Redesigning a minibinder against a Roadblock/LAMTOR2 domain-containing protein

The target is a Roadblock/LAMTOR2 domain-containing protein with this sequence: MTAPSTFGLSSEARNLHWLLTNLVEEVPGILSVAVVSSDGLLLLSSDPGRNEEARRTPADRPTGPRGSAADLATIVSGIGSLTIGAARLLEFGGVKHTMIAMDEGSLFVMSISDGSLLGVHGSADCDMSVVAYHMALFVGRAGHVLTPELRSELRKSLESESTGSAR

The 68-residue minibinder starts as: SEQERAIKLFSRVFERFKKAENGKEYVKITEETVEEMKKEFGKNAGKYYLILIQILIQYLIQKLKKNQ

Co-folded model of the target and the binder:
């Protein structure tokens, strides 16, 4: 009756992590990305990418009140909820995407079919049309797999990662 | 006046945003604000809400910059 203790991350969770990492690595100008649930909780983040060990100084912000991924997720939730409220009050239907271009960078928010949001922080010189195109590809893939069970798995995975970064 | 009521509402919502620490709180504040806007301003709710979110989006953007 003892269940095998073999840890099995779902392949869907690993695929989404891989897709998110590829979004950052392959699209010029994307600096970081986050996926948040409809109730404003972080589900996925780029975590400066796997090739950024030299840039990450774990002692800098490993457990502070605001990691960069948590800050992006929080801002994306705020912007996303504000724009959804506007669509409701104006009766324009659902929000497809939001783009904010600034002198020093850009923010992008795109809805996923389960109610989650994809957020992207882009450089000032990123090609906004290219960024939006690749975001649409991601949200189309993510919308097929984001279930309550997968969202729960993703949250638990993030909790484990935050405790494991103390080295 | 209607404008005075709008300014008071903007101030209350902005203070709640400044106290909020996570996306869950932003979602809750926003949902409640949309309902309050409907009740207070009826047909004008959209006009005042668009002014409010311009202010709040600027606040969120500045908050992100400070944390970099």
């Amino acid at each position: 009756m003892t269940a095998p203790s073999t840890f099995g991350l779902s392949s869907e969770a690993r695929n989404l992590h891989w897709l998110l990492t590829n979004l950052v690595e392959e699209v010029p100008g994307i600096l970081s990305v986050a996926v948040v649930s409809s109730d404003g909780l972080l589900l996925l983040s780029s975590d400066p990418g796997r090739n950024e060990e030299a840039r990450r100084t774990p002692a800098d912000r490993p457990t502070g009140p605001r990691g960069s991924a948590a800050d992006l997720a929080t801002i994306v939730s705020g912007i996303g909820s504000l724009t959804i409220g506007a669509a409701r009050l104006l009766e324009f239907g659902g929000v497809k995407h939001t783009m904010i271009a600034m002198d020093e960078g850009s923010l992008f928010v795109m809805s996923i079919s389960d109610g989650s949001l994809l957020g992207v922080h882009g450089s000032a010189d990123c090609d906004m049309s290219v960024v939006a195109y690749h975001m649409a590809l991601f949200v189309g893939r993510a919308g097929h797999v984001l279930t309550p069970e997968l969202r729960s798995e993703l949250r638990k995975s993030l909790e484990s990662e935050s405790t494991g970064s103390a080295r | 006046s209607e404008q005075e009521r709008a300014i008071k509402l903007f101030s209350r919502v902005f203070e709640r945003f400044k106290k909020a620490e996570n996306g869950k709180e932003y979602v809750k504040i926003t949902e409640e604000t949309v309902e309050e806007m409907k009740k207070e301003f009826g047909k004008n709710a959209g006009k005042y809400y668009l002014i409010l979110i311009q202010i709040l989006i600027q606040y969120l953007i500045q908050k992100l910059k400070k944390n970099q």

Every structure described here, and every gain, loss or tie in binding, is a computed estimate rather than a measurement.

The first step is Y26F, in the binder's second helix, where the tyrosine rests against target T74 and G78. Computed binding stays about level, so the starting design remains the current lead. Phenylalanine keeps the same partners, suggesting that the hydroxyl adds little. Elsewhere, binder Y49 eases away from target L82, and binder L60 from target I75.

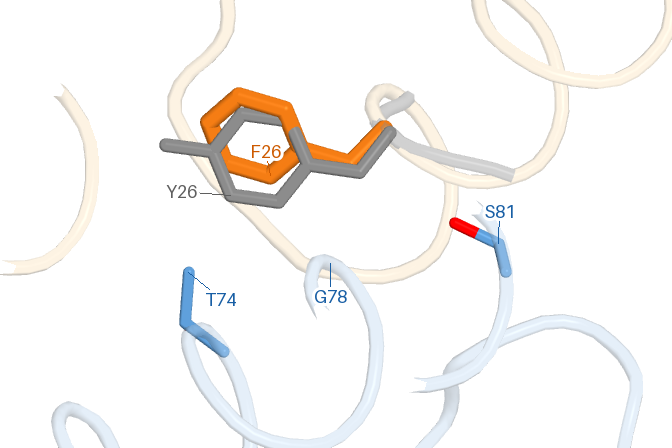
Y26F beside target T74, G78 and S81, with the old side chain in gray, the new one in orange and target residues in blue. Here and below, any dashes link polar atoms that lie close in one sampled model; the text counts only contacts that most of the models share.

L56Q replaces a leucine in the binder's third helix that leans on target L82. Computed binding drops sharply, and the binder can no longer be placed reliably on the target. A polar amide is probably costly to bury where a leucine meets another leucine.

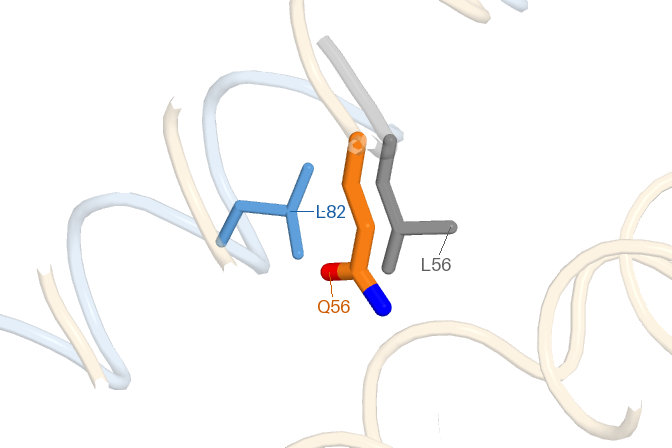
L56Q shown with target L82.

Y49L, also in the third helix, replaces a tyrosine that lies across target L82, G85, A86 and L89 and hydrogen-bonds to the backbone of L82. This is expected to hurt badly. No trustworthy arrangement of the complex emerges, but leucine may be too small to cover the stretch of target helix that the ring spans.

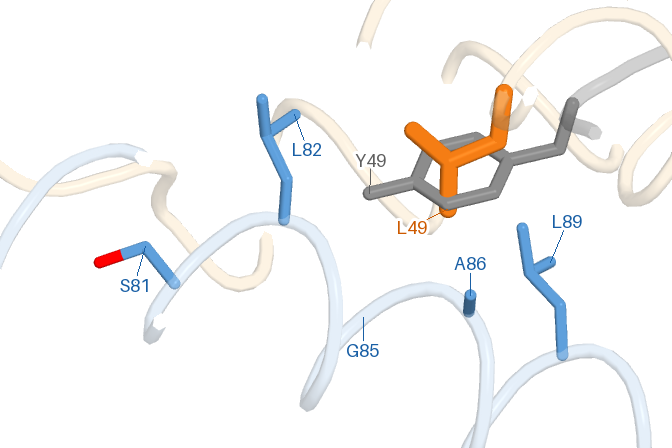
Y49L with target S81, L82, G85, A86 and L89.

Farther along that binder helix, I61Y changes an isoleucine that touches I100 and M102 on a target strand. Predicted binding is essentially unchanged, and the replacement is not kept. The tyrosine retains target M102, gives up I100, reaches L107 and hydrogen-bonds to the backbone of G105. It looks like an even trade.

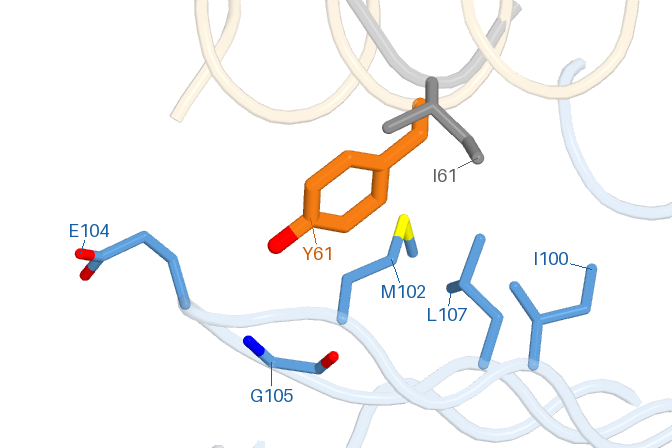
I61Y among target I100, M102, E104, G105 and L107.

A45G removes a methyl group in the third helix that only grazes target L89. Computed binding goes down. The glycine is just as marginal a contact, and binder M37 now meets target L89, so the contacts don't explain the loss. Glycine's flexibility may make the helix less stable.

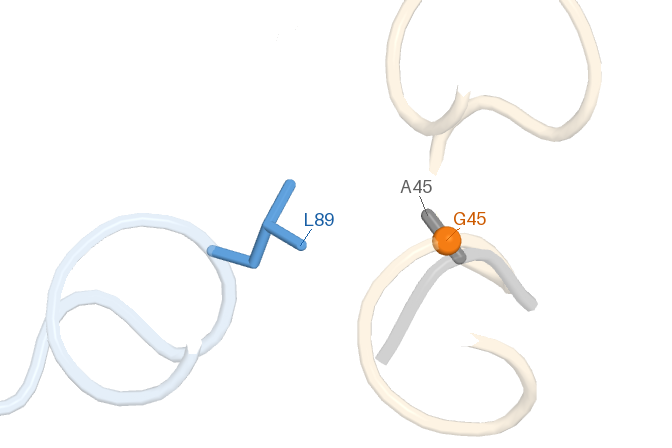
A45G next to target L89.

G23K puts a long, charged side chain in the second helix, where glycine lightly brushes target D39, G40, T74 and S77. The result is a steep fall in computed binding. With no dependable bound structure to inspect, one plausible reading is that the proteins approach too closely here to admit a lysine.

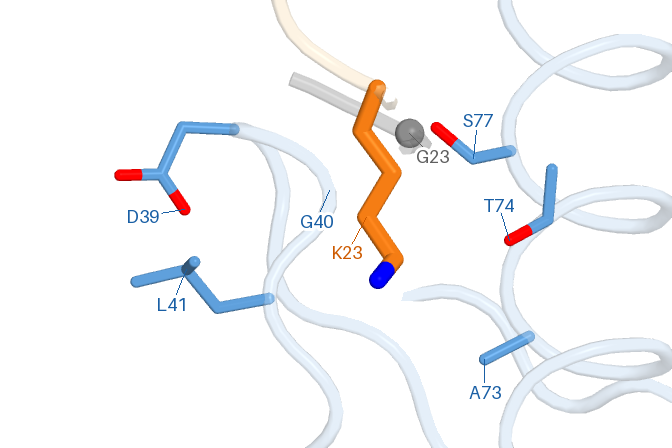
G23K with target D39, G40, L41, A73, T74 and S77.

Y49F takes the hydroxyl off the tyrosine that covers target L82, G85, A86 and L89 and bonds to the L82 backbone. Computed binding goes up, and this design becomes the current lead. The hydrogen bond is gone, but the ring keeps all its neighbors and binder A45 settles against target L89. This largely nonpolar patch seems to prefer a plain aromatic ring to either tyrosine or the smaller leucine.

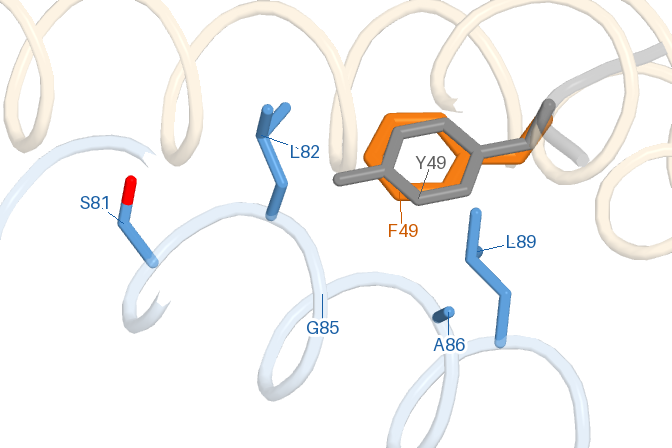
Y49F against target S81, L82, G85, A86 and L89.

N22S shortens a binder loop residue that has only a glancing contact with target T74. The replacement is expected to help, and it joins F49 in the current lead. Serine hardly reaches T74 either, although binder L64 now touches target D71. The local contacts offer no explanation, but the loop may influence how the helices sit.

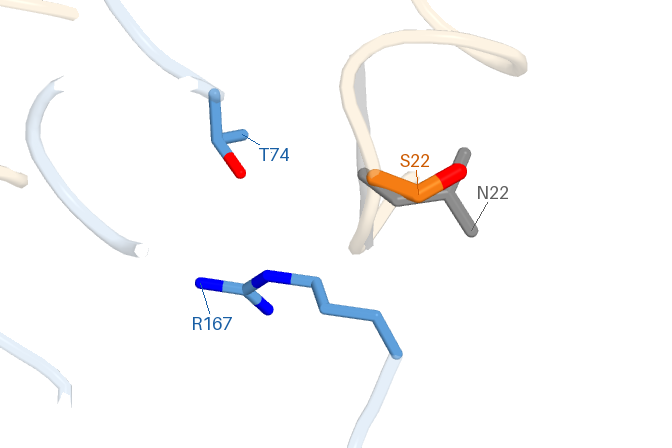
N22S shown with target T74 and R167.

I57W enlarges a third-helix residue that just skims target I79, L82 and I100. Computed binding declines. The tryptophan presses against all of these and adds target T83 and T98, but binder L64 loses its hold on target D71 and L107. The bulky ring may prop the end of the helix away from the target, so that more contact in one place means less in another.

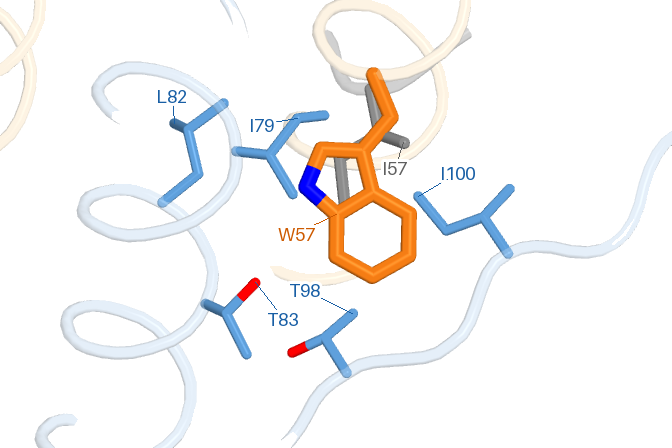
I57W among target I79, L82, T83, T98 and I100.

F49Y restores the hydroxyl to the ring lying on target L82, G85, A86 and L89, now with binder S22 present. This is expected to hurt, so F49 stays. The hydrogen bond to the target backbone returns, while the ring's packing against L82 is lost, as is that of binder A45 against target L89. Satisfying the hydroxyl may pull the ring out of a snugger position.

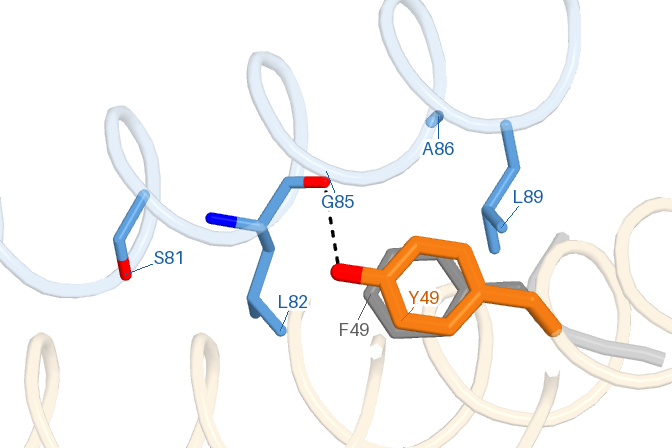
F49Y with target S81, L82, G85, A86 and L89.

In the second helix, V34L lengthens a side chain that sits against target G85 and L89. Computed binding goes down. Leucine keeps those partners, binder E31 gains a salt bridge to target R88, and binder I57 meets target I79, so the contacts don't account for the result. The compact valine may simply fit the space better.

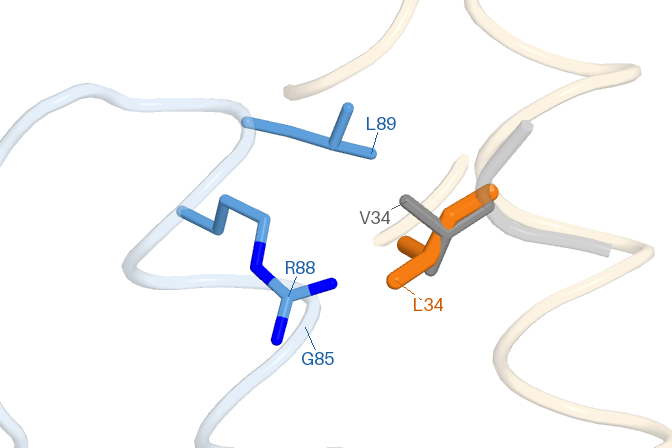
V34L beside target G85, R88 and L89.

L64F comes near the end of the third helix, where leucine touches target D71, I75 and L107. Computed binding rises, and F64 is carried forward with S22 and F49. The phenylalanine holds the old contacts and extends to target L72 and H121. It probably fills a recess between the target's helix and strands more completely.

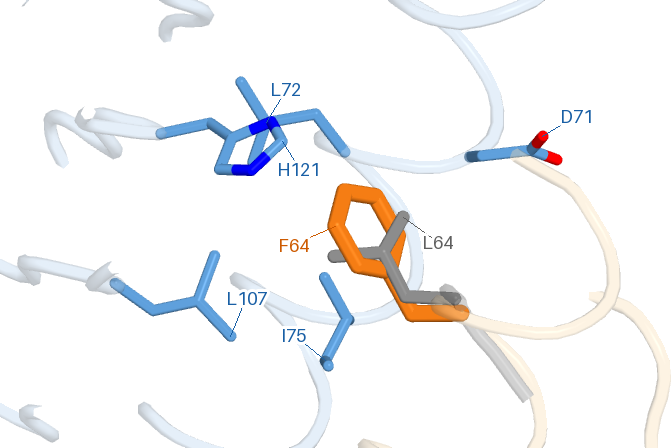
L64F among target D71, L72, I75, L107 and H121.

K38E reverses the charge of a second-helix residue lying against target L89. The predicted effect is about neutral, and the current lead keeps its lysine. Glutamate maintains the contact and adds a salt bridge to target R88. Such pairs often yield little when water competes for both charges, which may be the case here.

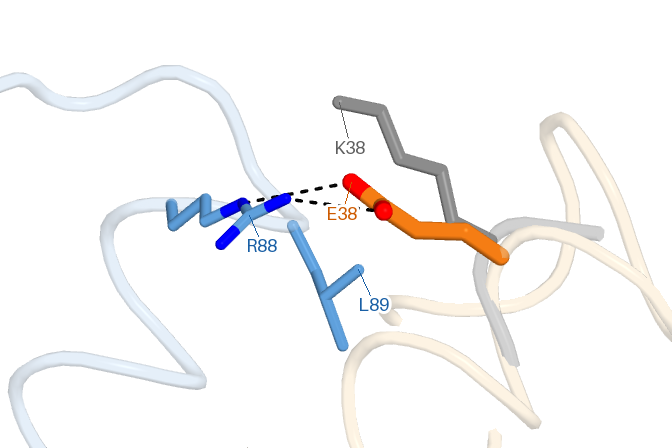
K38E next to target R88 and L89.

F64Y adds a hydroxyl to the ring nestled among target D71, L72, I75, L107 and H121. Computed binding holds roughly steady, and F64 is retained. Tyrosine gains a hydrogen bond to H121 and loses L107 while keeping the rest. The benefit over leucine therefore seems to come from the ring that both aromatics share.

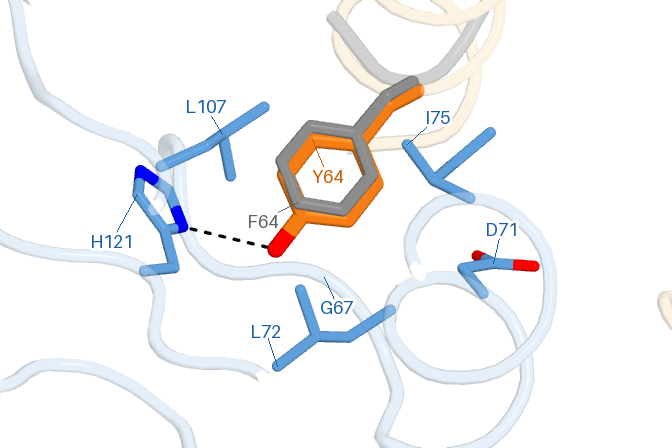
F64Y with target G67, D71, L72, I75, L107 and H121.

G23T places a short, branched side chain where the binder's glycine passes close to target D39, G40, T74 and S77. Computed binding goes far down. Threonine contacts G40, T74 and S77 and hydrogen-bonds to the G40 backbone. Binder N67 also bonds to target D71, but binder Y26 leaves target G78. Taken with the lysine result, this suggests that a side chain here wedges into a tight junction, at a cost the new bonds cannot repay.

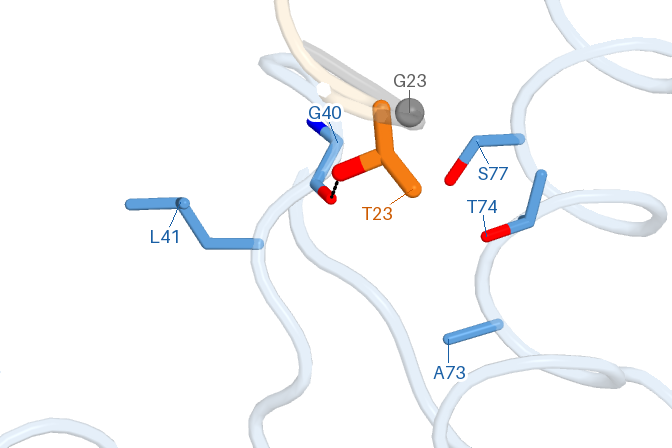
G23T beside target G40, L41, A73, T74 and S77.

V27N swaps a second-helix valine, which rests on D39 in a target loop, for a polar residue. The step is expected to hurt and is not kept. Asparagine hydrogen-bonds to the backbone of target S38 but gives up the D39 contact. That bond may not make up for the lost packing and the cost of stripping water from the amide.

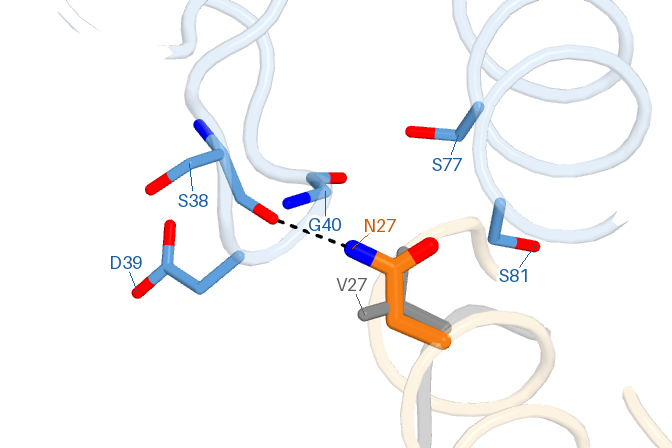
V27N with target S38, D39, G40, S77 and S81.

The best design overall carries N22S/Y49F/L64F, and its computed binding is far above that of the start, with a confidently predicted interface. Its sequence is: SEQERAIKLFSRVFERFKKAESGKEYVKITEETVEEMKKEFGKNAGKYFLILIQILIQYLIQKFKKNQ

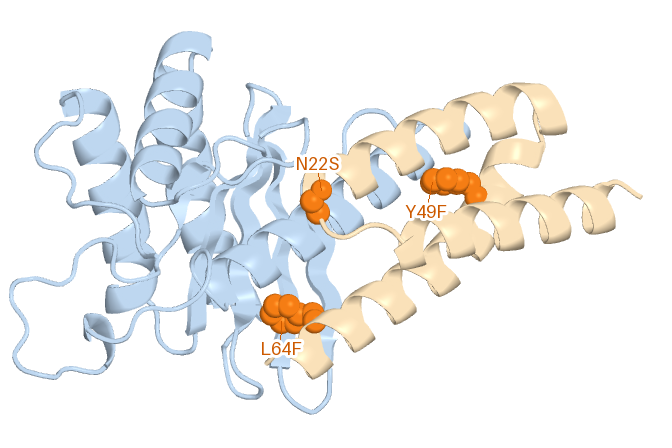
The whole final complex, with the target in pale blue, the binder in pale orange and the side chains of N22S/Y49F/L64F as orange spheres.

The predictions favor a binder that lays a mostly nonpolar face, built from its second and third helices, along the target's helical stretch from D71 to L90. Target L82 is central, surrounded by binder F17, T30, F49, I53 and L56. At binder position 49, phenylalanine does better than tyrosine and much better than leucine, while position 56 strongly favors leucine over glutamine. Position 64 favors an aromatic ring, phenylalanine or tyrosine, that reaches target L72 and H121. Position 26 accepts either of those rings, and position 61 takes isoleucine or tyrosine against the target's strands.

Elsewhere on the binder, the predictions favor small residues: serine at 22, glycine at 23, valine at 27 and 34, and alanine at 45. The modelled polar links from binder T30 to target S81 and from binder E35 to target R88 persist, though no step tests them. The changes to avoid are a side chain at 23, extra bulk at 34 or 57, an amide at 27 or 56, and glycine at 45. No replacement whose new side chain makes a hydrogen bond or salt bridge to the target raises computed binding, so close nonpolar fit appears to be the better guide on this surface.